# A nanobody against the helical face of an S-type pyocin

An aspartate projects from a helix of the target, an S-type pyocin family protein from Caulobacteraceae, offering a charged hydrogen-bond acceptor right beside a greasy leucine. The binder that meets this mixed surface is a 120-residue nanobody.

Target sequence: MLTASRRETVDDKIARLYQRNGADFGAGSAEDYLDKVTAFTAKPPRDAETVKRPNGDTLIYQASTNTFAVVARDGTPRTMFKPTTGADYWAEQKTAAPRFGQRRQSTPTAG

Starting nanobody: QVQLQESGGGLVQPGGSLRLSCAASGFLLSYYPMYWVRQAPEKGLEWVSTILSKSGSTYYKDSVKGRFTVSRDNAKNTLYLQMNSLKPEDAAQYYCATFSFSSGGLISYRGQGTQVTVSS

Co-folded model of the target and the binder:
């Protein structure tokens, strides 16, 4: 059994993500959900839009299925779900992506 | 204790072949998607290949598709990467990996790696 940090095991974290998102993707188990996330991020659909973060993450959005996912440069899937606000969520993510991981800064206009 | 141990790397000429192995202990690799990743000098880790836990479906980085084959032997708890038609750009430290979810993303587990060197 793999051990996660802090107060959760690997199985607990997988179960939590599965509980939250699995039904939207027809996953029958937490392991099935993990496979679906991995498949989507390993080979994003041709109609999906992608944007990179400065840390090397790739954001993926498929409007036809309302599916949003994040994958690291090494192929690690970070999340996959169907955002409640659909394309509006994707627009927010695209706008935020260049600044991901940066500290908040003062704007040049101070106002 | 979870351990992954890669082996089978070495020096090969362009066009040659190598088969990498990844022996897993402390968990059953059939319950998790398994990955091959690599790291070349002055580059970060890059994804190479994946095999899914339930379906056994395989996925490849475009630059290795058709040349590399990932497979596993669940009875031996071992993952393999058959690498054919090797090119100088394939030279890297190769790792097998699996993941767990955590706050902020997945935590990866990987071994010490095995070096693949391609020289003319």
């Amino acid at each position: 059994m793999l051990t996660a940090s802090r107060r959760e095991t690997v199985d607990d974290k997988i179960a939590r993500l599965y509980q939250r998102n699995g039904a939207d993707f027809g996953a029958g188990s937490a392991e099935d959900y993990l496979d679906k996330v991995t498949a989507f991020t390993a080979k994003p659909p041709r109609d999906a839009e992608t944007v990179k973060r400065p840390n090397g993450d790739t954001l993926i959005y498929q409007a036809s299925t309302n599916t949003f996912a994040v994958v690291a440069r090494d192929g690690t899937p970070r999340t996959m779900f169907k955002p409640t606000t659909g394309a509006d969520y994707w627009a927010e993510q695209k706008t935020a992506a260049p600044r991901f991981g940066q500290r908040r800064q003062s704007t040049p206009t101070a106002g | 204790q979870v351990q992954l141990q890669e082996s089978g790397g070495g020096l090969v000429q362009p066009g040659g072949s190598l088969r990498l192995s990844c022996a897993a202990s402390g968990f059953l690799l059939s319950y998790y998607p398994m990955y091959w990743v690599r790291q070349a000098p002055e580059k970060g880790l890059e994804w190479v290949s994946t095999i899914l836990s339930k379906s056994g479906s395989t996925y490849y980085k475009d630059s290795v598709k058709g040349r590399f084959t990932v497979s596993r032997d669940n009875a031996k708890n071992t993952l393999y990467l058959q690498m054919n038609s090797l090119k100088p750009e394939d030279a890297a430290q190769y790792y097998c990996a699996t993941f767990s979810f955590s706050s902020g993303g997945l935590i990866s587990y990987r071994g010490q790696g095995t070096q693949v060197t391609v020289s003319s």

All structures here are predicted, and each effect comes from comparing computed interfaces rather than from measurement. Numbering is sequential along each chain, not by an antibody scheme.

The aspartate is target D35, initially hydrogen-bonded to S53 and K54 in CDR2, the second of the nanobody's three binding loops. CDR1 lies against target L34 and T38, CDR3 reaches target I14, L34, T76 and P77, and the framework meets target A42, D74 and G75. Each mutant is built on the best design so far, called the working design, and compared with it.

## The D35 helix and the neighbouring CDR3 surface

In the presence of Y59W, predicted binding to the target appears diminished. Binder Y59, in CDR2, rests against target A39, A42 and K43 at the end of the helix, whereas the mutant cannot be placed reliably on the target. The larger indole may not fit this shelf, and tyrosine stays.

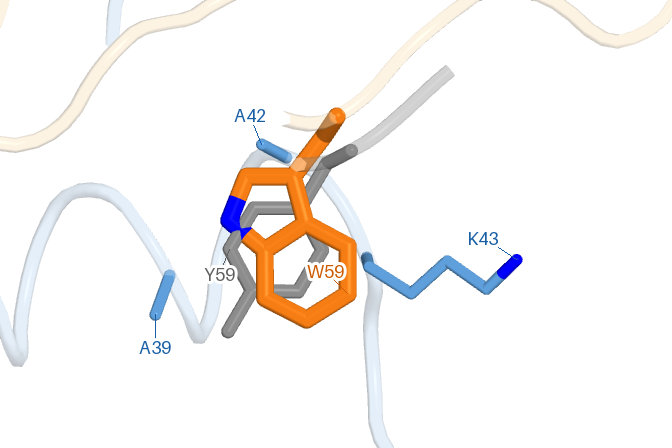
Y59W beside target A39, A42 and K43, with the old side chain gray, the new one orange and target residues blue. Throughout, dashed lines are the polar contacts of just the one model drawn; some don't hold up in repeat predictions, and the text doesn't count them.

Set against the working design, G104A is predicted to be about equivalent. Neither glycine nor alanine at this CDR3 position keeps a lasting contact with the target. The nanobody settles somewhat differently without apparent benefit, and the mutation is left out.

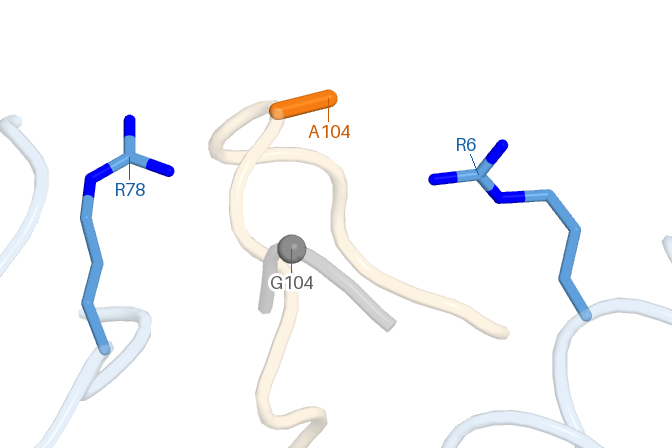
G104A near target R6 and R78, with the old binder laid onto the new pose.

Modelling suggests that F101Y enhances recognition of the target. In CDR3, the phenylalanine lies against target I14 and L34, while the tyrosine meets target L17 instead. A hydroxyl makes the ring's tip polar, which may favor this different seat, although no hydrogen bond from it appears here. The mutant becomes the working design.

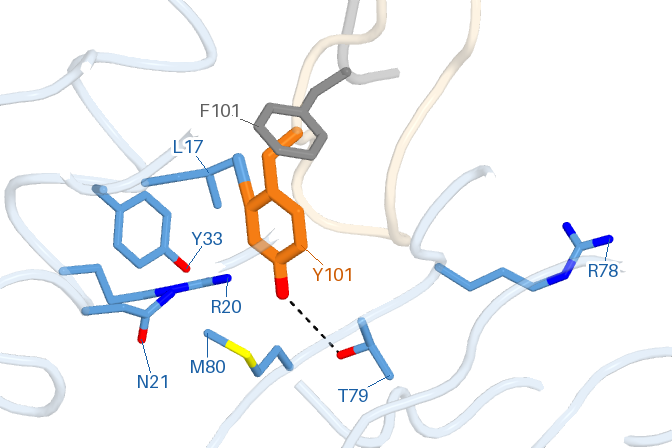
F101Y among target residues including L17, R20, Y33 and R78.

Once P33W is in the sequence, affinity is expected to be far lower. Binder P33, in CDR1, nestles against target L34 and T38, a helical turn apart. Tryptophan yields no dependable binding arrangement, plausibly because a space suited to proline's compact ring cannot take an indole. Proline is kept.

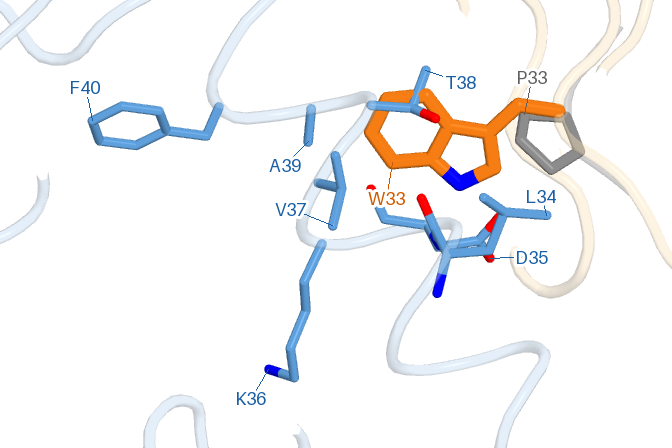
P33W laid onto the earlier design's pose, beside target L34 through F40.

Applied together to the working design, L28I and L106F strongly favor predicted binding. Binder position 28, in CDR1, has no stable contact before or after. In CDR3, L106 touches only target P77 at this stage, while F106 reaches target L17, V37, P77 and R78. Binder Y35 also gains a hydrogen bond to the backbone of target G75.

A broad ring bridging helices and loop is an attractive explanation, but this mutant alone cannot divide the credit. Both mutations are carried forward.

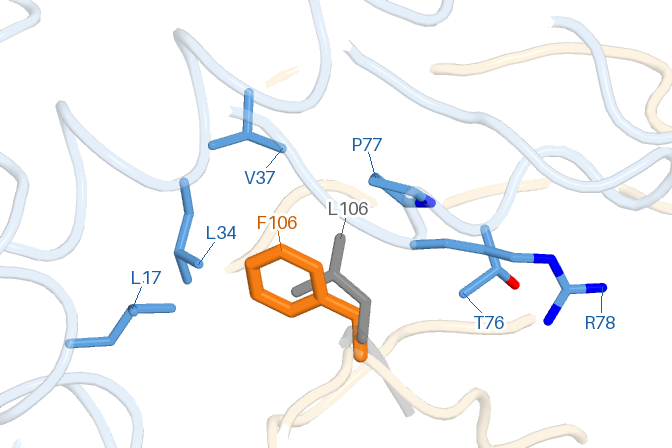
L106F with target L17, L34, V37, T76, P77 and R78.

Introducing Y101F and F106L into the binder sharply lowers its predicted affinity. Binder position 101 trades target K13 for R78 while keeping L17, and the leucine at 106 holds none of the phenylalanine's contacts. The nanobody moves, and its Y35 bonds to target T38 instead of G75.

This mutant still carries I28, so isoleucine evidently cannot sustain the gains without the CDR3 changes. Neither reversion is kept.

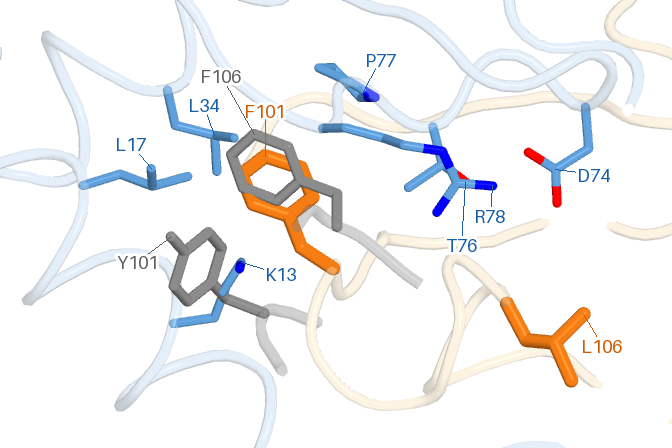
Y101F and F106L with target residues including K13, L17, P77 and R78.

In the presence of P33H, modelled binding appears greatly diminished. Proline's fit against target L34 and T38 again gives way to a complex with no trustworthy placement. Histidine is smaller and more polar than tryptophan, yet both exceed proline in size and lack its backbone constraint, so either crowding or a changed loop shape could be responsible. P33 remains.

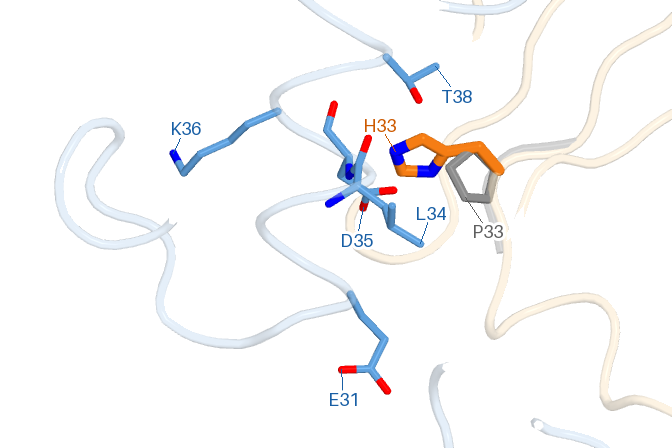
P33H laid onto the earlier design's pose, near target E31, L34, D35 and T38.

Compared with the working design, Y101F alone is predicted to be worse. Tyrosine contacts target K13 and L17, but phenylalanine keeps only L17. Binder F106 also loses target L17, and binder Y35 switches its hydrogen bond from target G75 to T38. The hydroxyl may therefore help position CDR3, and Y101 stays.

The loss is smaller than when F106L accompanies it, which supports a separate contribution from binder F106.

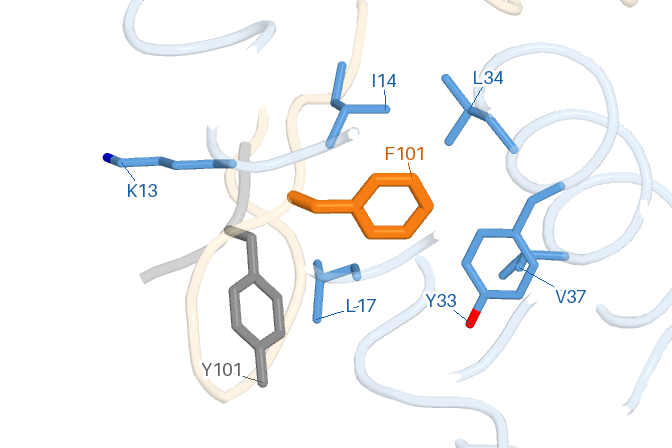
Y101F with target residues including K13, I14, L17 and L34.

## CDR1, CDR3 and the target's N-terminal stretch

Modelling suggests that Y32D severely hinders recognition of the target. Binder Y32 lies against target L2 and L34 and hydrogen-bonds to the backbone of target T9. Aspartate makes no persistent contact, the nanobody shifts, and its F106 loses target L17 and V37. A short carboxylate probably cannot replace the ring's reach and nonpolar surface, so the mutation is dropped.

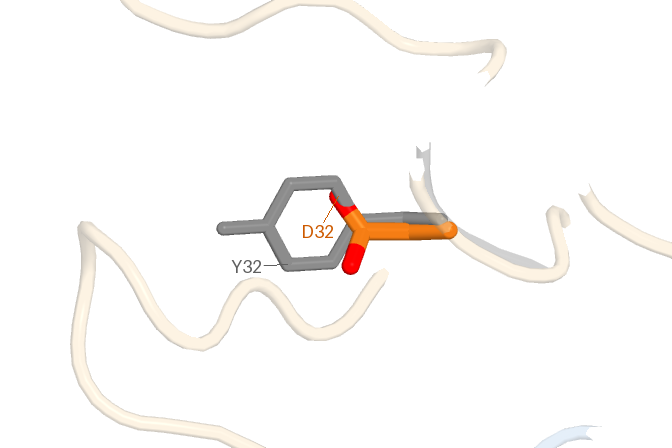
Y32D with the old binder laid onto the new pose and no target residue close enough to draw.

With Y31S in the sequence, affinity is expected to be much lower. Binder Y31 leans on target T9, whereas serine only grazes target E31. Farther away, binder Y101 loses target L17 and binder F106 loses target V37. Removing a CDR1 ring thus seems to loosen CDR3 as well, and tyrosine is retained.

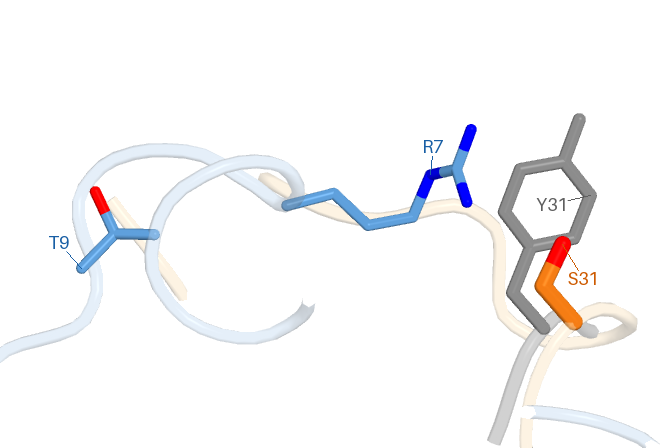
Y31S near target R7 and T9.

Applied to the working design, F106Y strongly disfavors predicted binding. The phenylalanine's contacts with target L17, V37, P77 and R78 vanish, and tyrosine finds no steady replacement. Burying a hydroxyl without a partner costs its bonds to water, which may be the difficulty in this largely nonpolar site. The same added atom that helps at binder position 101 hurts here, and F106 stays.

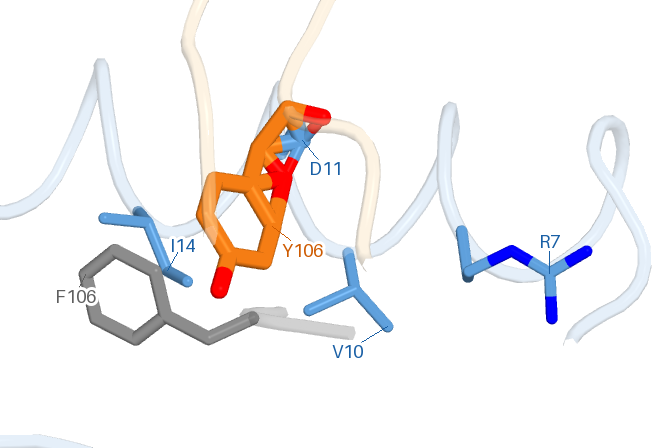
F106Y near target R7, V10, D11 and I14, with the old binder laid onto the new pose.

Introducing I107L greatly lowers the binder's computed affinity. In CDR3, isoleucine merely brushes target T76, while leucine sits against target T9 in a rearranged complex. Binder P33 loses target T38, and binder Y35 leaves target G75, though other contacts form. Isoleucine branches closer to the backbone and may help shape the loop, but its own light contact does not explain so large a loss. It is kept.

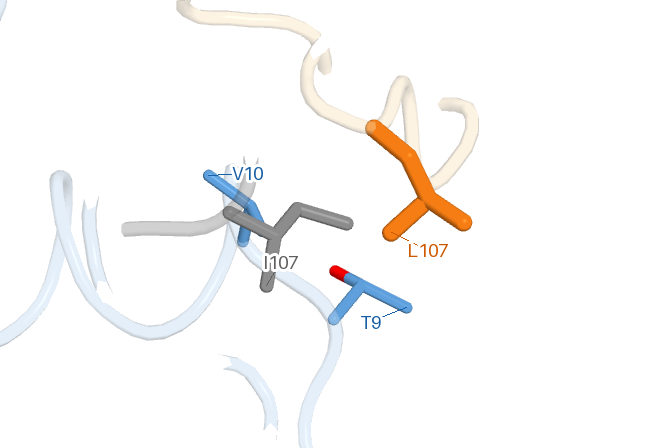
I107L near target T9 and V10, with the old binder laid onto the new pose.

## Around target E31 and D35

In the presence of S53Y, predicted binding appears much diminished. Binder S53 hydrogen-bonds to target D35 through both its backbone and its side chain. Tyrosine gives up those bonds and only skims target D11 and E31. Both residues carry a hydroxyl, but serine holds it near the backbone, where the two groups can presumably cup one carboxylate. Serine remains.

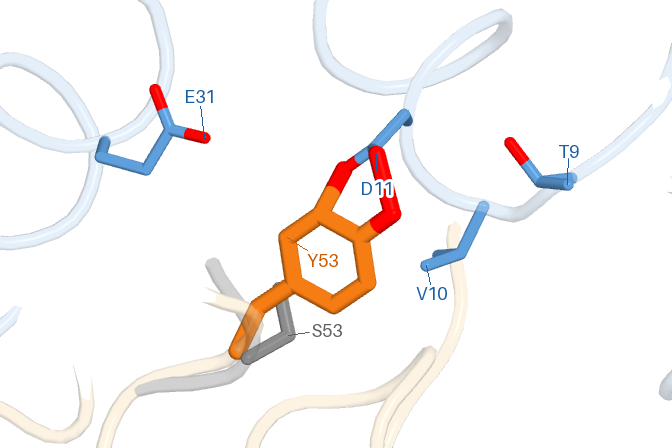
S53Y near target T9, V10, D11 and E31, with the old binder laid onto the new pose.

Relative to the working design, K54R comes out about equivalent in prediction. Arginine adds a contact with target E31 and preserves the bond to target D35. That bond comes from the binder's backbone, which may explain why another long, positive side chain is tolerated. The working design keeps lysine.

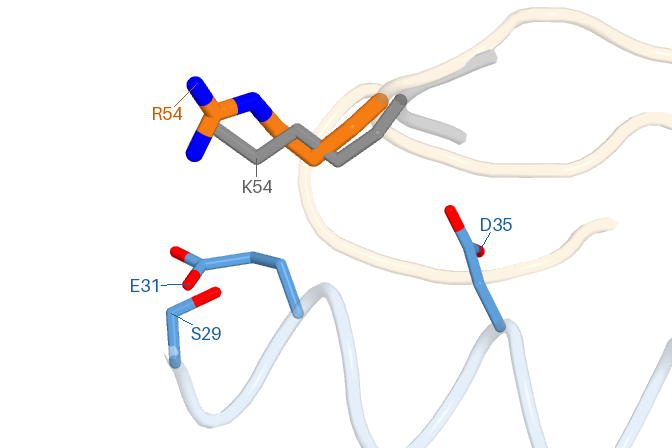
K54R with target S29, E31 and D35.

Modelling suggests that Y31T hinders recognition of the target. Like serine, threonine loses the contact with target T9 and makes only a glancing approach to target E31. The penalty is milder, and the other contacts hold this time. Neither small hydroxyl residue seems able to stand in for the ring, so binder Y31 stays.

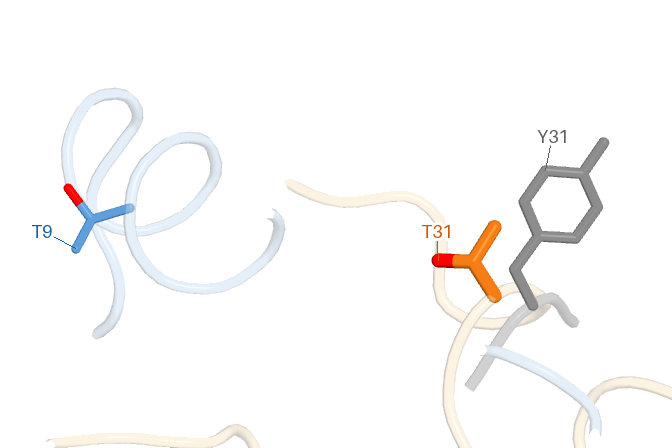
Y31T beside target T9.

Once S55T is in the sequence, affinity is expected to be higher. Serine and threonine at this CDR2 position both touch target D35 only lightly. The visible change is at binder Y35, which gives up its bond to the target G75 backbone to lie against target T76 and hydrogen-bond with it. The added methyl may adjust how the nanobody sits, though the local contacts do not show how. T55 joins the working design.

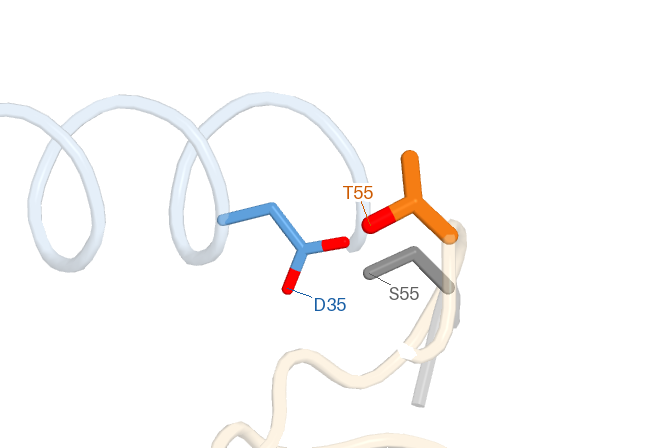
S55T beside target D35.

## Loop positions at the edge of the interface

Applied to the working design, L29F favors predicted binding. Neither residue at this CDR1 position contacts the target consistently. However, binder I28 now rests on target D11 and bonds to it through its own backbone, and binder V2 meets target V10, while binder Y101 loses target I14. The phenylalanine may act within the nanobody, propping CDR1 so that its neighbours reach the target. It is carried forward.

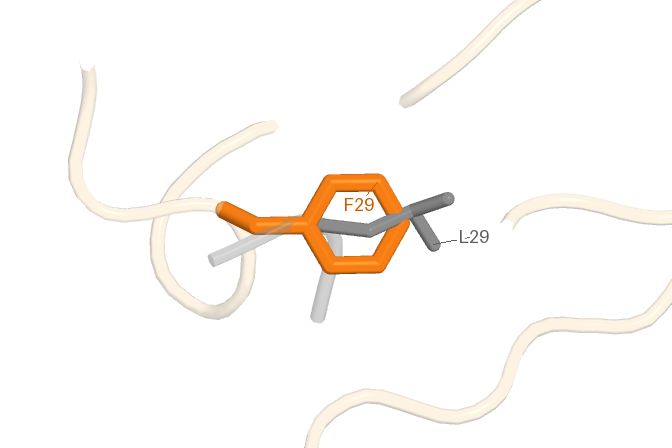
L29F, with no target residue close enough to draw.

Introducing G105A leaves the binder's predicted affinity about where it is. Glycine and alanine both just brush target R78, so the extra methyl seems to find little to cover or collide with, much as at binder position 104. Glycine is retained.

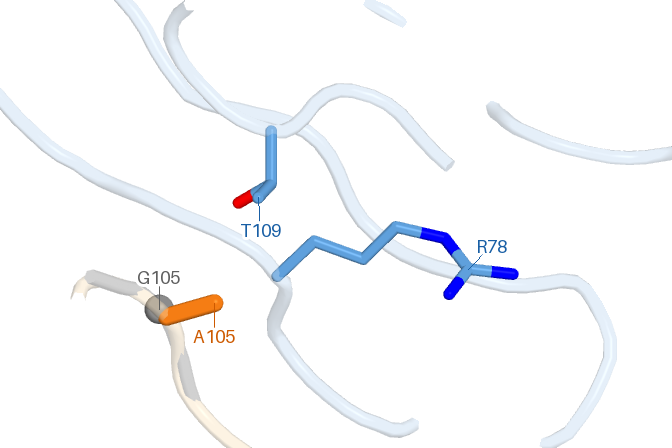
G105A near target R78 and T109.

## What the target wants from a binder

The best design overall carries L28I, L29F, S55T, F101Y and L106F. It is predicted to bind far better than the starting nanobody, with a confidently modelled interface.

Final nanobody: QVQLQESGGGLVQPGGSLRLSCAASGFIFSYYPMYWVRQAPEKGLEWVSTILSKTGSTYYKDSVKGRFTVSRDNAKNTLYLQMNSLKPEDAAQYYCATFSYSSGGFISYRGQGTQVTVSS

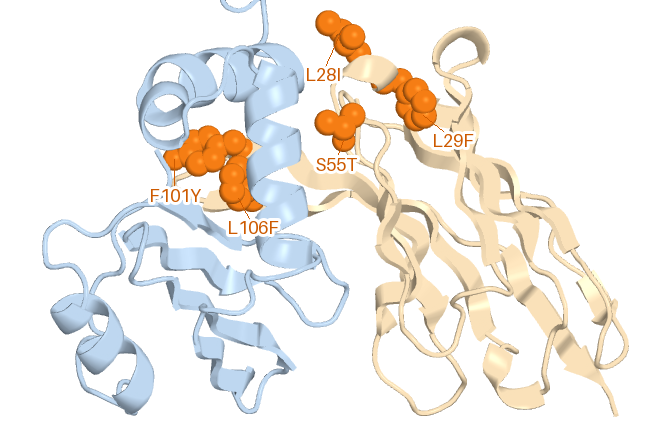
The whole final complex, with the target pale blue, the binder pale orange and side chains that differ from the start as orange spheres.

Along the helix bearing target D35, the predictions favor a close fit. They prefer compact binder P33 against target L34 and T38, small polar S53 bonding to the aspartate alongside the CDR2 backbone, and binder Y59 over target A39, A42 and K43. In the final model, the framework also covers target D74, which forms a salt bridge with binder R110, although no mutant tests this pairing.

Beside that helix, the predictions favor particular aromatic residues. Binder F106 supplies a nonpolar ring among target L17, V37, P77 and R78. Binder position 101 does better with tyrosine, which in the final complex touches target L17 and hydrogen-bonds to target R20. The CDR1 tyrosines matter too, with Y31 ending up against target E31 and Y32 bonding to target V10 and D11.

The predictions also favor binder F29, T55 and I107, whose side chains may shape the loops more than they touch the target. Alanine at binder position 104 or 105, or arginine at 54, makes little computed difference. The binder changes they advise against are extra bulk at 33, 53 or 59, small replacements for the rings at 31 and 32, loss of the hydroxyl at 101, leucine or tyrosine at 106, and even the conservative swap to leucine at 107.